The target was small ribosomal subunit protein bS6 from Planctomycetota.

Target sequence: MALNVYEGMFILDSGRYARDPEGVAAQVNKLVTDAGGEILVSRQWEERRLAYPIKGQRKGLYWLMYFRLDSLQLAELNRQFDLYDANIRNLFIKIDPRIVDELVKHAEAGPAAMADRQLPDLEEDEEGTEEDYEEDEE

Starting nanobody, numbered sequentially: QGQLVESGGGLVQPGGSLRLSCADAGDTFSNNRMAWYRQAPGKERELVARISAWGGIKYADFVKGRFTISRDNAKSTLYLQMNSLKPEDTAMYYCARRLSMIFPLPYWGQGTRVTVSA

Backbone model:
């Protein structure tokens, strides 16, 4: 087992968030802390129109989290988020410990402060499909 | 640590083929976006192909069906099959992994050289 820092990006149901923002945020955080995680930053990133509908949703709320977690808990954490209705999609990637402080600092500053930001690939395609975009050439 | 190591480059005649490989030893169950970039002398690095966390693929317009990106998660290896190579494809080819979803800057390998000439 290894204690790692992860970057989590979530696409949350924006309608559910609008109706109960504190409840949705609390549940997202709770799933991580229930798995034994320590949250370093957890915040709304931005609401965006999706490139294509995901679970029938045409827009979603991007949510960013940095958290410390035992690597053995990651599969169960993913499963718990798959079961959570307000979570449309999520992706966790392992972060090099040497850049964690810088990333947390940028997360606290917000998306407008990011000069070279690009959208996460959470919405570029559904699993296994290449045909939703004009880039699918030969 | 978690280094990307490219291989498979070389000298090839126009119309020839090469298969590039990239081993990613540091990322075993985090399904990262991976990409191939290239840089010709005096030019900026440019995207060749990328594969998303869920398997979606994008190619640069100049690829025109000549290259195929793929990954083998069991071997933690990314591939680029290059067919119908042209002199314009001459460049250093780099494997890339992102360090973060909120930054575009990838972690680069050392690169493998591809030279296409008669």
């Amino acid at each position: 087992m290894a204690l790692n820092v992860y970057e989590g990006m979530f696409i949350l149901d924006s309608g559910r968030y609008a109706r109960d923002p504190e409840g949705v945020a609390a549940q997202v955080n709770k799933l991580v802390t229930d798995a034994g995680g320590e949250i370093l930053v957890s915040r709304q990133w931005e609401e965006r129109r999706l490139a294509y509908p995901i679970k029938g949703q045409r827009k979603g709320l991007y949510w960013l989290m940095y958290f410390r977690l035992d690597s053995l808990q990651l599969a169960e954490l993913n499963r718990q988020f798959d079961l959570y209705d307000a979570n449309i999609r999520n992706l966790f990637i392992k972060i090099d410990p040497r850049i964690v402080d810088e990333l947390v600092k940028h997360a606290e500053a917000g998306p407008a402060a990011m000069a070279d930001r690009q959208l996460p690939d959470l919405e570029e395609d559904e699993e296994g499909t290449e045909e939703d975009y004009e880039e699918d050439e030969e | 640590q978690g280094q990307l190591v490219e291989s498979g480059g070389g000298l090839v005649q126009p119309g020839g083929s090469l298969r590039l490989s990239c081993a990613d030893a540091g990322d075993t169950f985090s399904n990262n976006r991976m990409a191939w970039y290239r840089q010709a002398p005096g030019k900026e690095r440019e995207l060749v192909a990328r594969i998303s966390a869920w398997g979606g693929i994008k190619y640069a317009d100049f690829v025109k069906g000549r290259f195929t990106i793929s990954r083998d998660n069991a071997k933690s290896t990314l591939y680029l099959q290059m067919n119908s190579l042209k002199p314009e494809d001459t460049a250093m080819y780099y494997c890339a992994r992102r360090l973060s979803m909120i930054f575009p800057l990838p972690y680069w390998g050392q690169g493998t050289r591809v030279t296409v000439s008669a």

All structures and binding effects described here were computed, and would need to be confirmed by experiment.

The first candidate, serine 30 to methionine with serine 100 to tyrosine, was a far poorer predicted binder than the starting nanobody. Ser30 had made no stable contact, whereas Ser100 in CDR3 had hydrogen-bonded to target Glu7 and rested against target Leu103. The mutant could not be placed reliably, perhaps because tyrosine crowded that site.

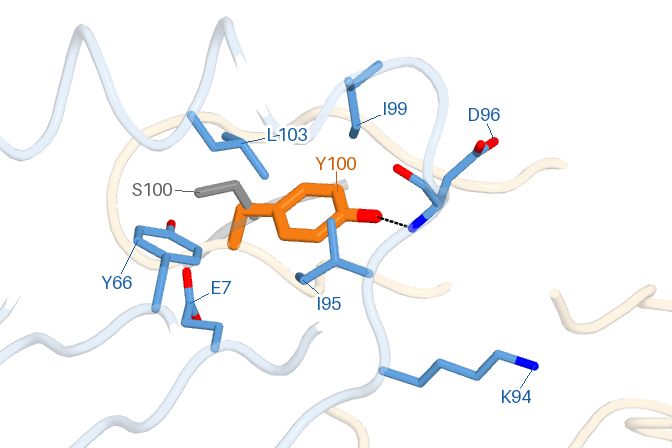
Serine 100 to tyrosine is shown near target Glu7 and Leu103, with the old side chain gray, the new one orange and target residues blue. Only one of the repeated predictions is pictured each time, with dashes for its possible hydrogen bonds; the text goes by what most predictions agree on, which may be fewer bonds.

Mutating arginine 33 to glutamine and methionine 101 to phenylalanine strengthened the modelled interaction. Phe101 kept methionine's backbone hydrogen bond to target Glu7 and its packing against target Met9, Leu91 and Ile93, and added target Pro120, a nonpolar setting suited to a ring. In CDR1, Gln33 gave up arginine's contact with target Asp121. The binder shifted, bringing its Trp54 against target Asn90 and Pro120. Both mutations entered the current lead, their contributions unresolved.

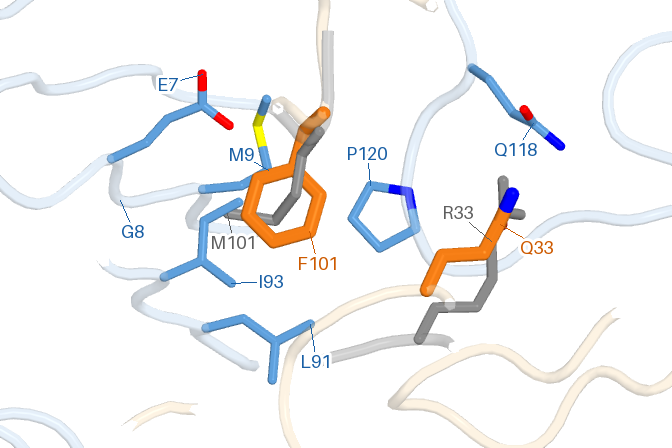
Arginine 33 to glutamine and methionine 101 to phenylalanine are shown with target Glu7, Met9, Leu91, Ile93, Gln118 and Pro120.

Asparagine 31 to glycine gave a much poorer predicted binder. In the current lead, this CDR1 asparagine lay against target Leu91 and Phe92 and hydrogen-bonded to the latter's backbone. Glycine only grazed the strand, and the binder moved, loosening its Trp54 contacts. A side chain here apparently helped hold the orientation.

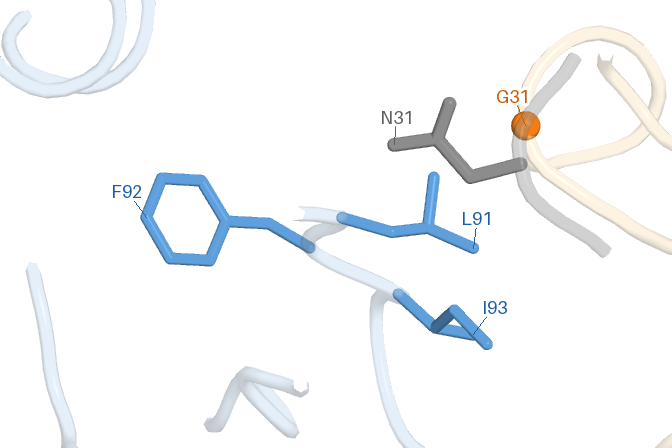
Asparagine 31 to glycine is shown beside target Leu91, Phe92 and Ile93.

With phenylalanine 101 to proline and isoleucine 102 to valine, the modelled interaction became far weaker, and no dependable complex emerged. Proline lacks an amide hydrogen and may have disrupted the backbone bond to target Glu7, while valine shortened a side chain that had reached target Trp45, Leu64, His106 and Ala107.

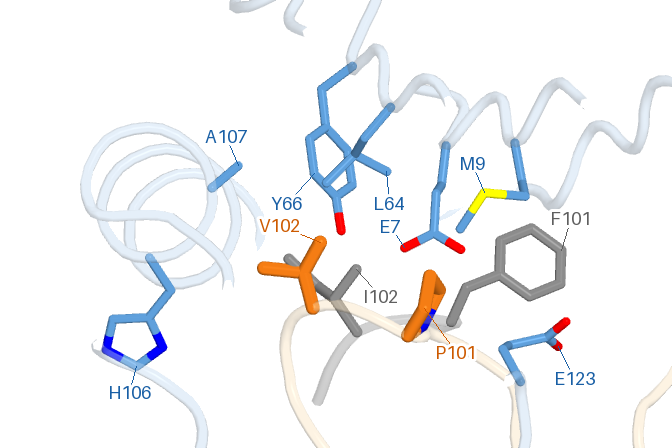
Phenylalanine 101 to proline and isoleucine 102 to valine are shown near target Glu7, Met9 and Leu64.

Asparagine 32 to serine left predicted binding essentially unchanged and was not retained. Either polar side chain at this CDR1 position merely brushed target Ile93.

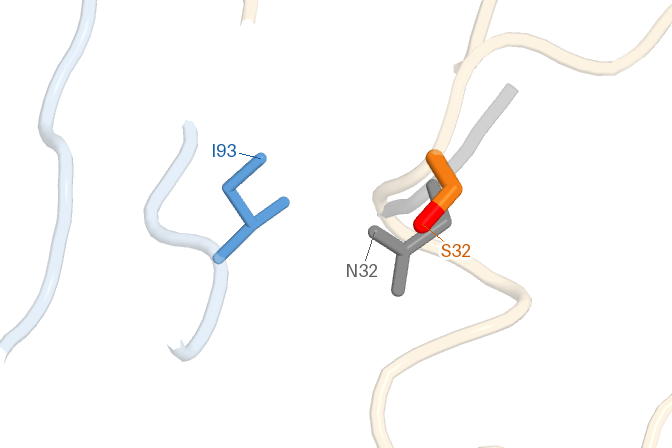
Asparagine 32 to serine is shown beside target Ile93.

Changing asparagine 32 to glycine weakened the modelled interaction. Contact with target Ile93 stayed marginal, but the binder shifted and its Asn31 lost the hydrogen bond to target Phe92. Since serine was tolerated, glycine's flexibility may have unsettled the loop.

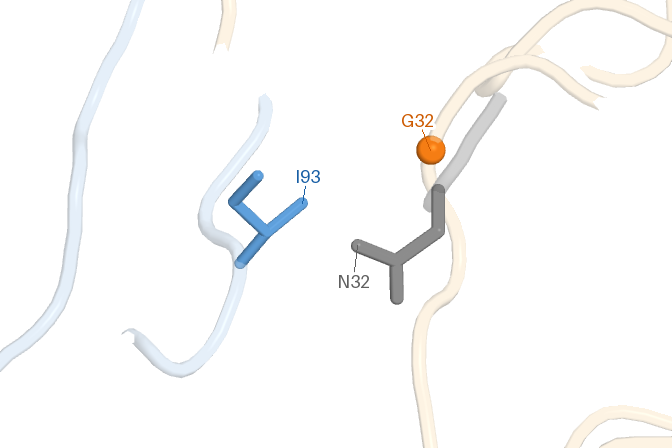
Asparagine 32 to glycine is shown beside target Ile93.

Arginine 98 to tyrosine, in CDR3, produced a better predicted binder and was carried forward. Tyrosine still leaned on target Gln118, though without arginine's hydrogen bond. The benefit may have arisen in CDR2, where Ser52 met target Pro120 and Gly56 formed a main-chain hydrogen bond with target Asp121.

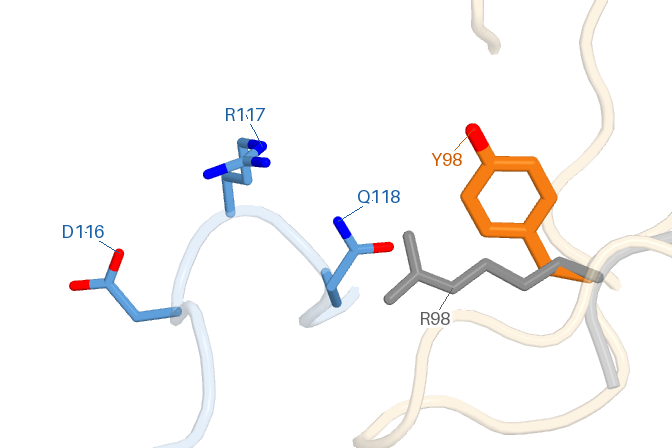
Arginine 98 to tyrosine is shown with target Asp116, Arg117 and Gln118.

The candidate carrying serine 100 to isoleucine was a far poorer predicted binder, with no credible placement. Isoleucine lacked the hydroxyl that had bonded to target Glu7 and added bulk beside target Leu103. Like the earlier tyrosine result, this suggested a need for a small polar residue.

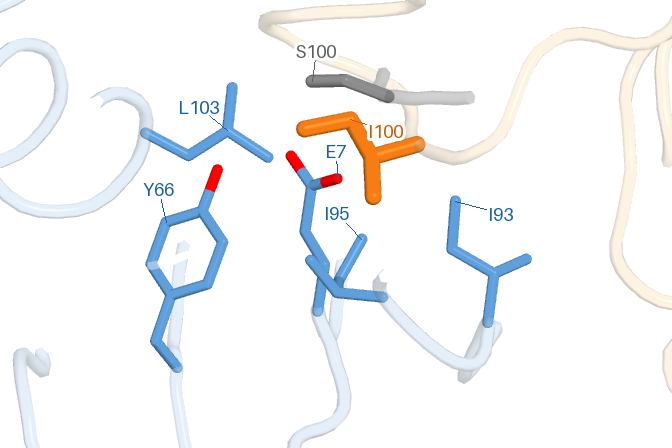
Serine 100 to isoleucine is overlaid on the earlier design's pose near target Glu7, Tyr66 and Leu103.

Alanine 53 to glycine, in CDR2, made the modelled interaction stronger and joined the current lead. Removing the methyl group reduced contact with target Leu91, but neighbouring Trp54 gained a hydrogen bond to the backbone of target Asn90, and binder Asn32 settled against target Ile93. Glycine plausibly let the tryptophan seat better.

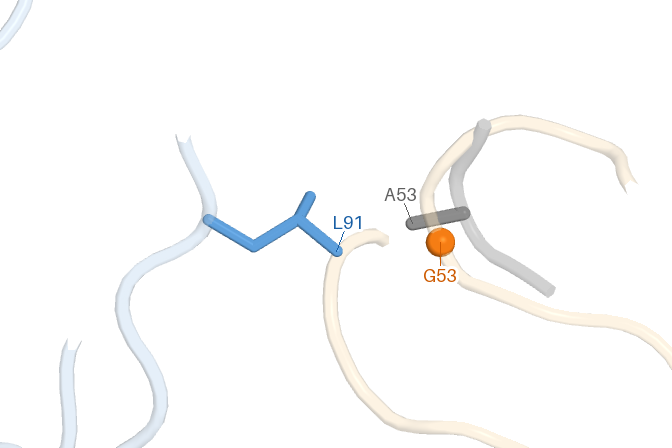
Alanine 53 to glycine is shown beside target Leu91.

Proline 104 to glutamate yielded a poorer predicted binder. This CDR3 position exchanged target Asp116 for Pro120 as the binder moved. CDR3 gained hydrophobic contacts, but Thr28 in CDR1 lost its hold on target Ile93 and Lys94. Proline's rigidity may have kept both loops engaged.

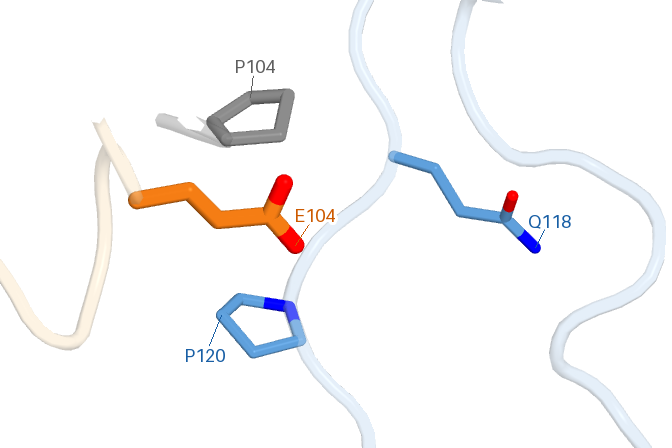
Proline 104 to glutamate is shown near target Gln118 and Pro120, with the old binder overlaid on the new pose.

Pairing asparagine 31 to isoleucine with tyrosine 98 to histidine greatly weakened the modelled interaction and left the binding mode uncertain. Isoleucine could not reproduce asparagine's hydrogen bond to target Phe92, and histidine offered target Gln118 a smaller ring, but neither change was examined alone.

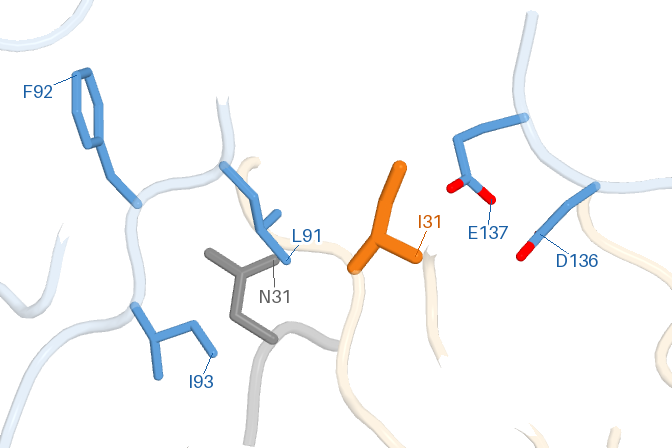
Asparagine 31 to isoleucine is shown near target Leu91, Phe92 and Ile93.

Reverting glycine 53 to alanine and phenylalanine 101 to methionine gave a much poorer predicted binder. Ala53 regained packing against target Leu91 and Met101 kept phenylalanine's partners, so local contacts did not explain the decline. Elsewhere, binder Asn31, Asn32 and Trp54 lost packing against target Phe92, Ile93 and Tyr62, respectively.

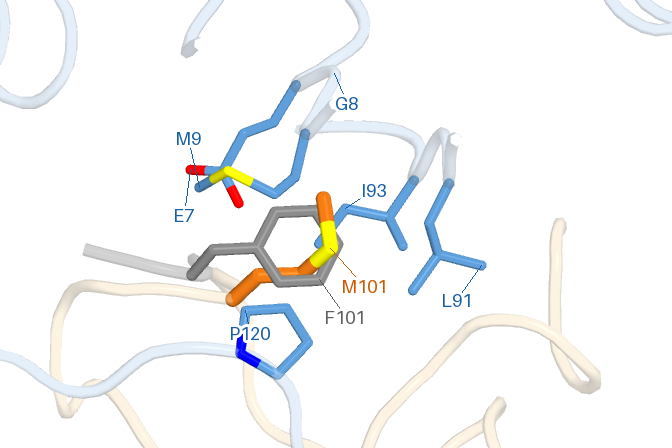
Phenylalanine 101 to methionine is shown among target Glu7, Met9, Leu91, Ile93 and Pro120.

After mutation of aspartate 27 to serine, the modelled interaction was about as strong as before, and the current lead stood. CDR1 lost a salt bridge to target Lys94, which therefore seemed to contribute little, as is common for surface charge pairs.

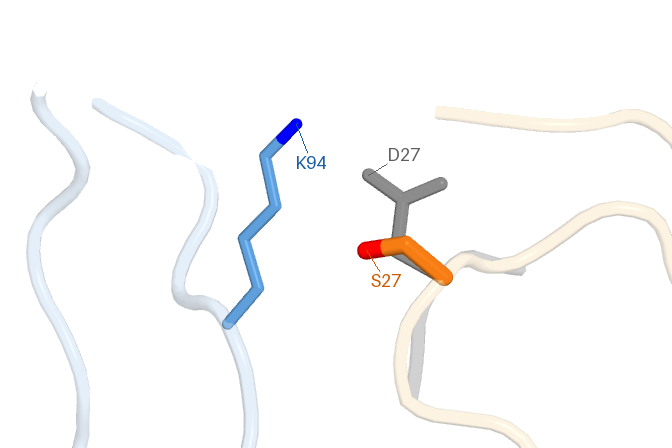
Aspartate 27 to serine is shown beside target Lys94.

Tryptophan 54 to lysine with phenylalanine 103 to serine made a far poorer predicted binder that could not be positioned with confidence. Trp54 had spanned target Ile11, Tyr62, Arg89 to Leu91 and Pro120 to Leu122, while binder Phe103 had touched target Leu103, His106 and Met114. Polar replacements probably sacrificed much of this aromatic packing.

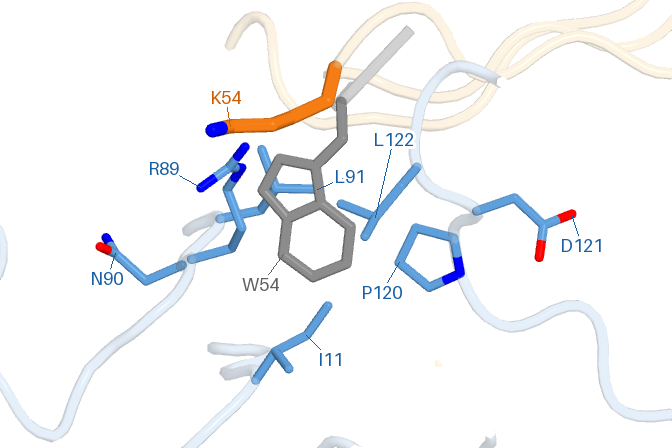
Tryptophan 54 to lysine is overlaid on the earlier design's pose near target Ile11, Arg89, Leu91 and Leu122.

The modelled interaction with tryptophan 54 to tyrosine was far weaker. Tyrosine preserved the hydrogen bond to target Asn90 but no longer reached target Ile11, Tyr62, Pro120 or Asp121, and binder Gly56 lost its backbone bond to that aspartate. The site appeared to need tryptophan's broad double ring.

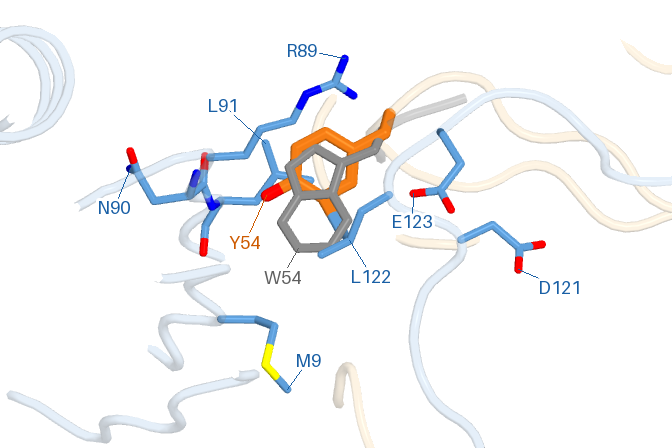
Tryptophan 54 to tyrosine is shown with target Arg89, Asn90, Leu91 and Leu122.

A candidate combining lysine 58 to tyrosine and tyrosine 98 to arginine was a poorer predicted binder. Position 58 in CDR2 forfeited its salt bridge to target Asp121, and the restored arginine only skimmed target Gln118. Either loss could have been responsible.

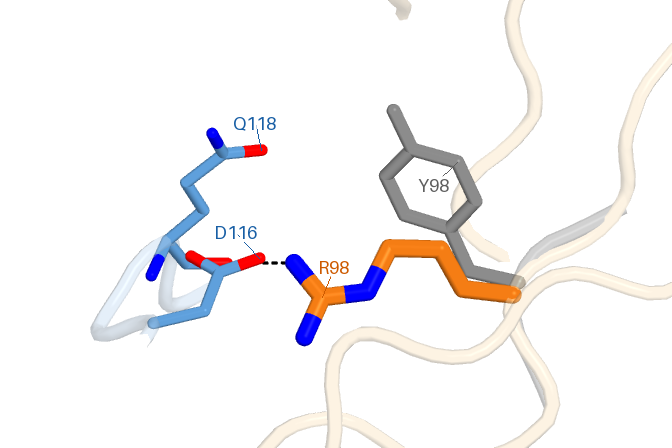
Tyrosine 98 to arginine is shown near target Asp116 and Gln118.

Arginine 50 to lysine together with serine 100 to aspartate weakened the modelled interaction severely, leaving no reliable arrangement. Arg50 in CDR2 had scarcely contacted target Gln118. Repulsion between the new aspartate and target Glu7 was a plausible cause, though it was not isolated.

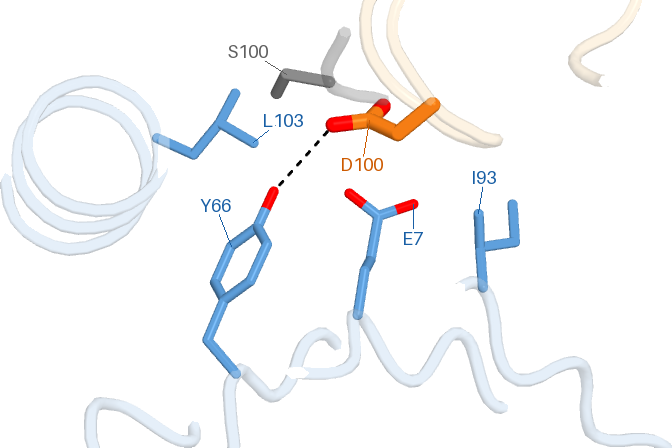
Serine 100 to aspartate is shown near target Glu7, Tyr66 and Leu103.

Asparagine 31 to glutamine with phenylalanine 101 to isoleucine gave a better predicted binder, and both mutations were kept. Gln31 stayed against target Leu91 and Phe92 without asparagine's hydrogen bond, suggesting that bond was dispensable. Ile101 retained phenylalanine's contacts, and adjacent Ile102 gained a backbone hydrogen bond to target Glu7, although binder Tyr98 lost its packing against target Gln118. The new bond may have helped, but neither mutation could be credited separately.

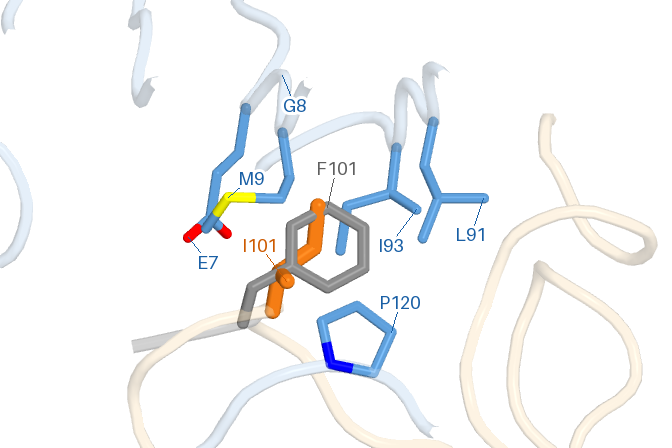
Phenylalanine 101 to isoleucine is shown among target Glu7, Met9, Leu91, Ile93 and Pro120.

This candidate was the best overall and a far better predicted binder than the starting nanobody. It carried Gln31, Gln33, Gly53, Tyr98 and Ile101, and its interface was modelled with confidence.

Final sequence: QGQLVESGGGLVQPGGSLRLSCADAGDTFSQNQMAWYRQAPGKERELVARISGWGGIKYADFVKGRFTISRDNAKSTLYLQMNSLKPEDTAMYYCARYLSIIFPLPYWGQGTRVTVSA

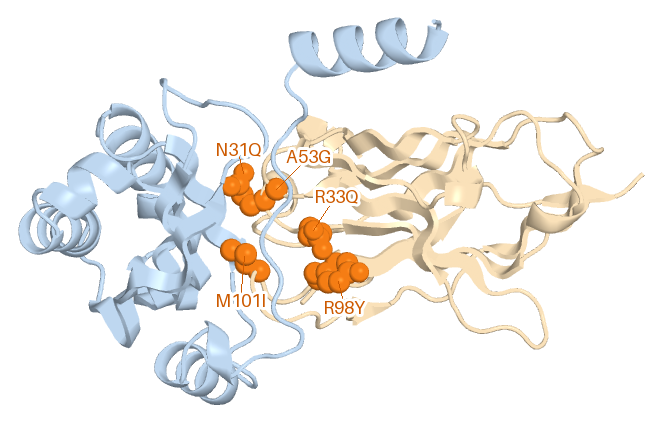
The final complex is shown with the target pale blue, the binder pale orange and side chains that differ from the start as orange spheres.

The predictions favored a binder anchored on the target's strands through CDR2 and CDR3. In CDR2, this meant tryptophan at 54, bridging the target's Arg89 to Leu91 strand and Pro120 loop, with glycine at 53 and basic residues near target Asp121. In CDR3, it meant a small hydrogen-bonding serine at 100, hydrophobic side chains at 101 (isoleucine or phenylalanine) and 102 with backbones free to bond to target Glu7, tyrosine at 98 and proline at 104. CDR1 was best served by an amide side chain at 31 against target Leu91 and Phe92. The predictions disfavored glycine at 31 or 32, a smaller ring at 54, bulk at 100 and glutamate at 104, and, from paired mutations only, negative charge at 100 and proline at 101.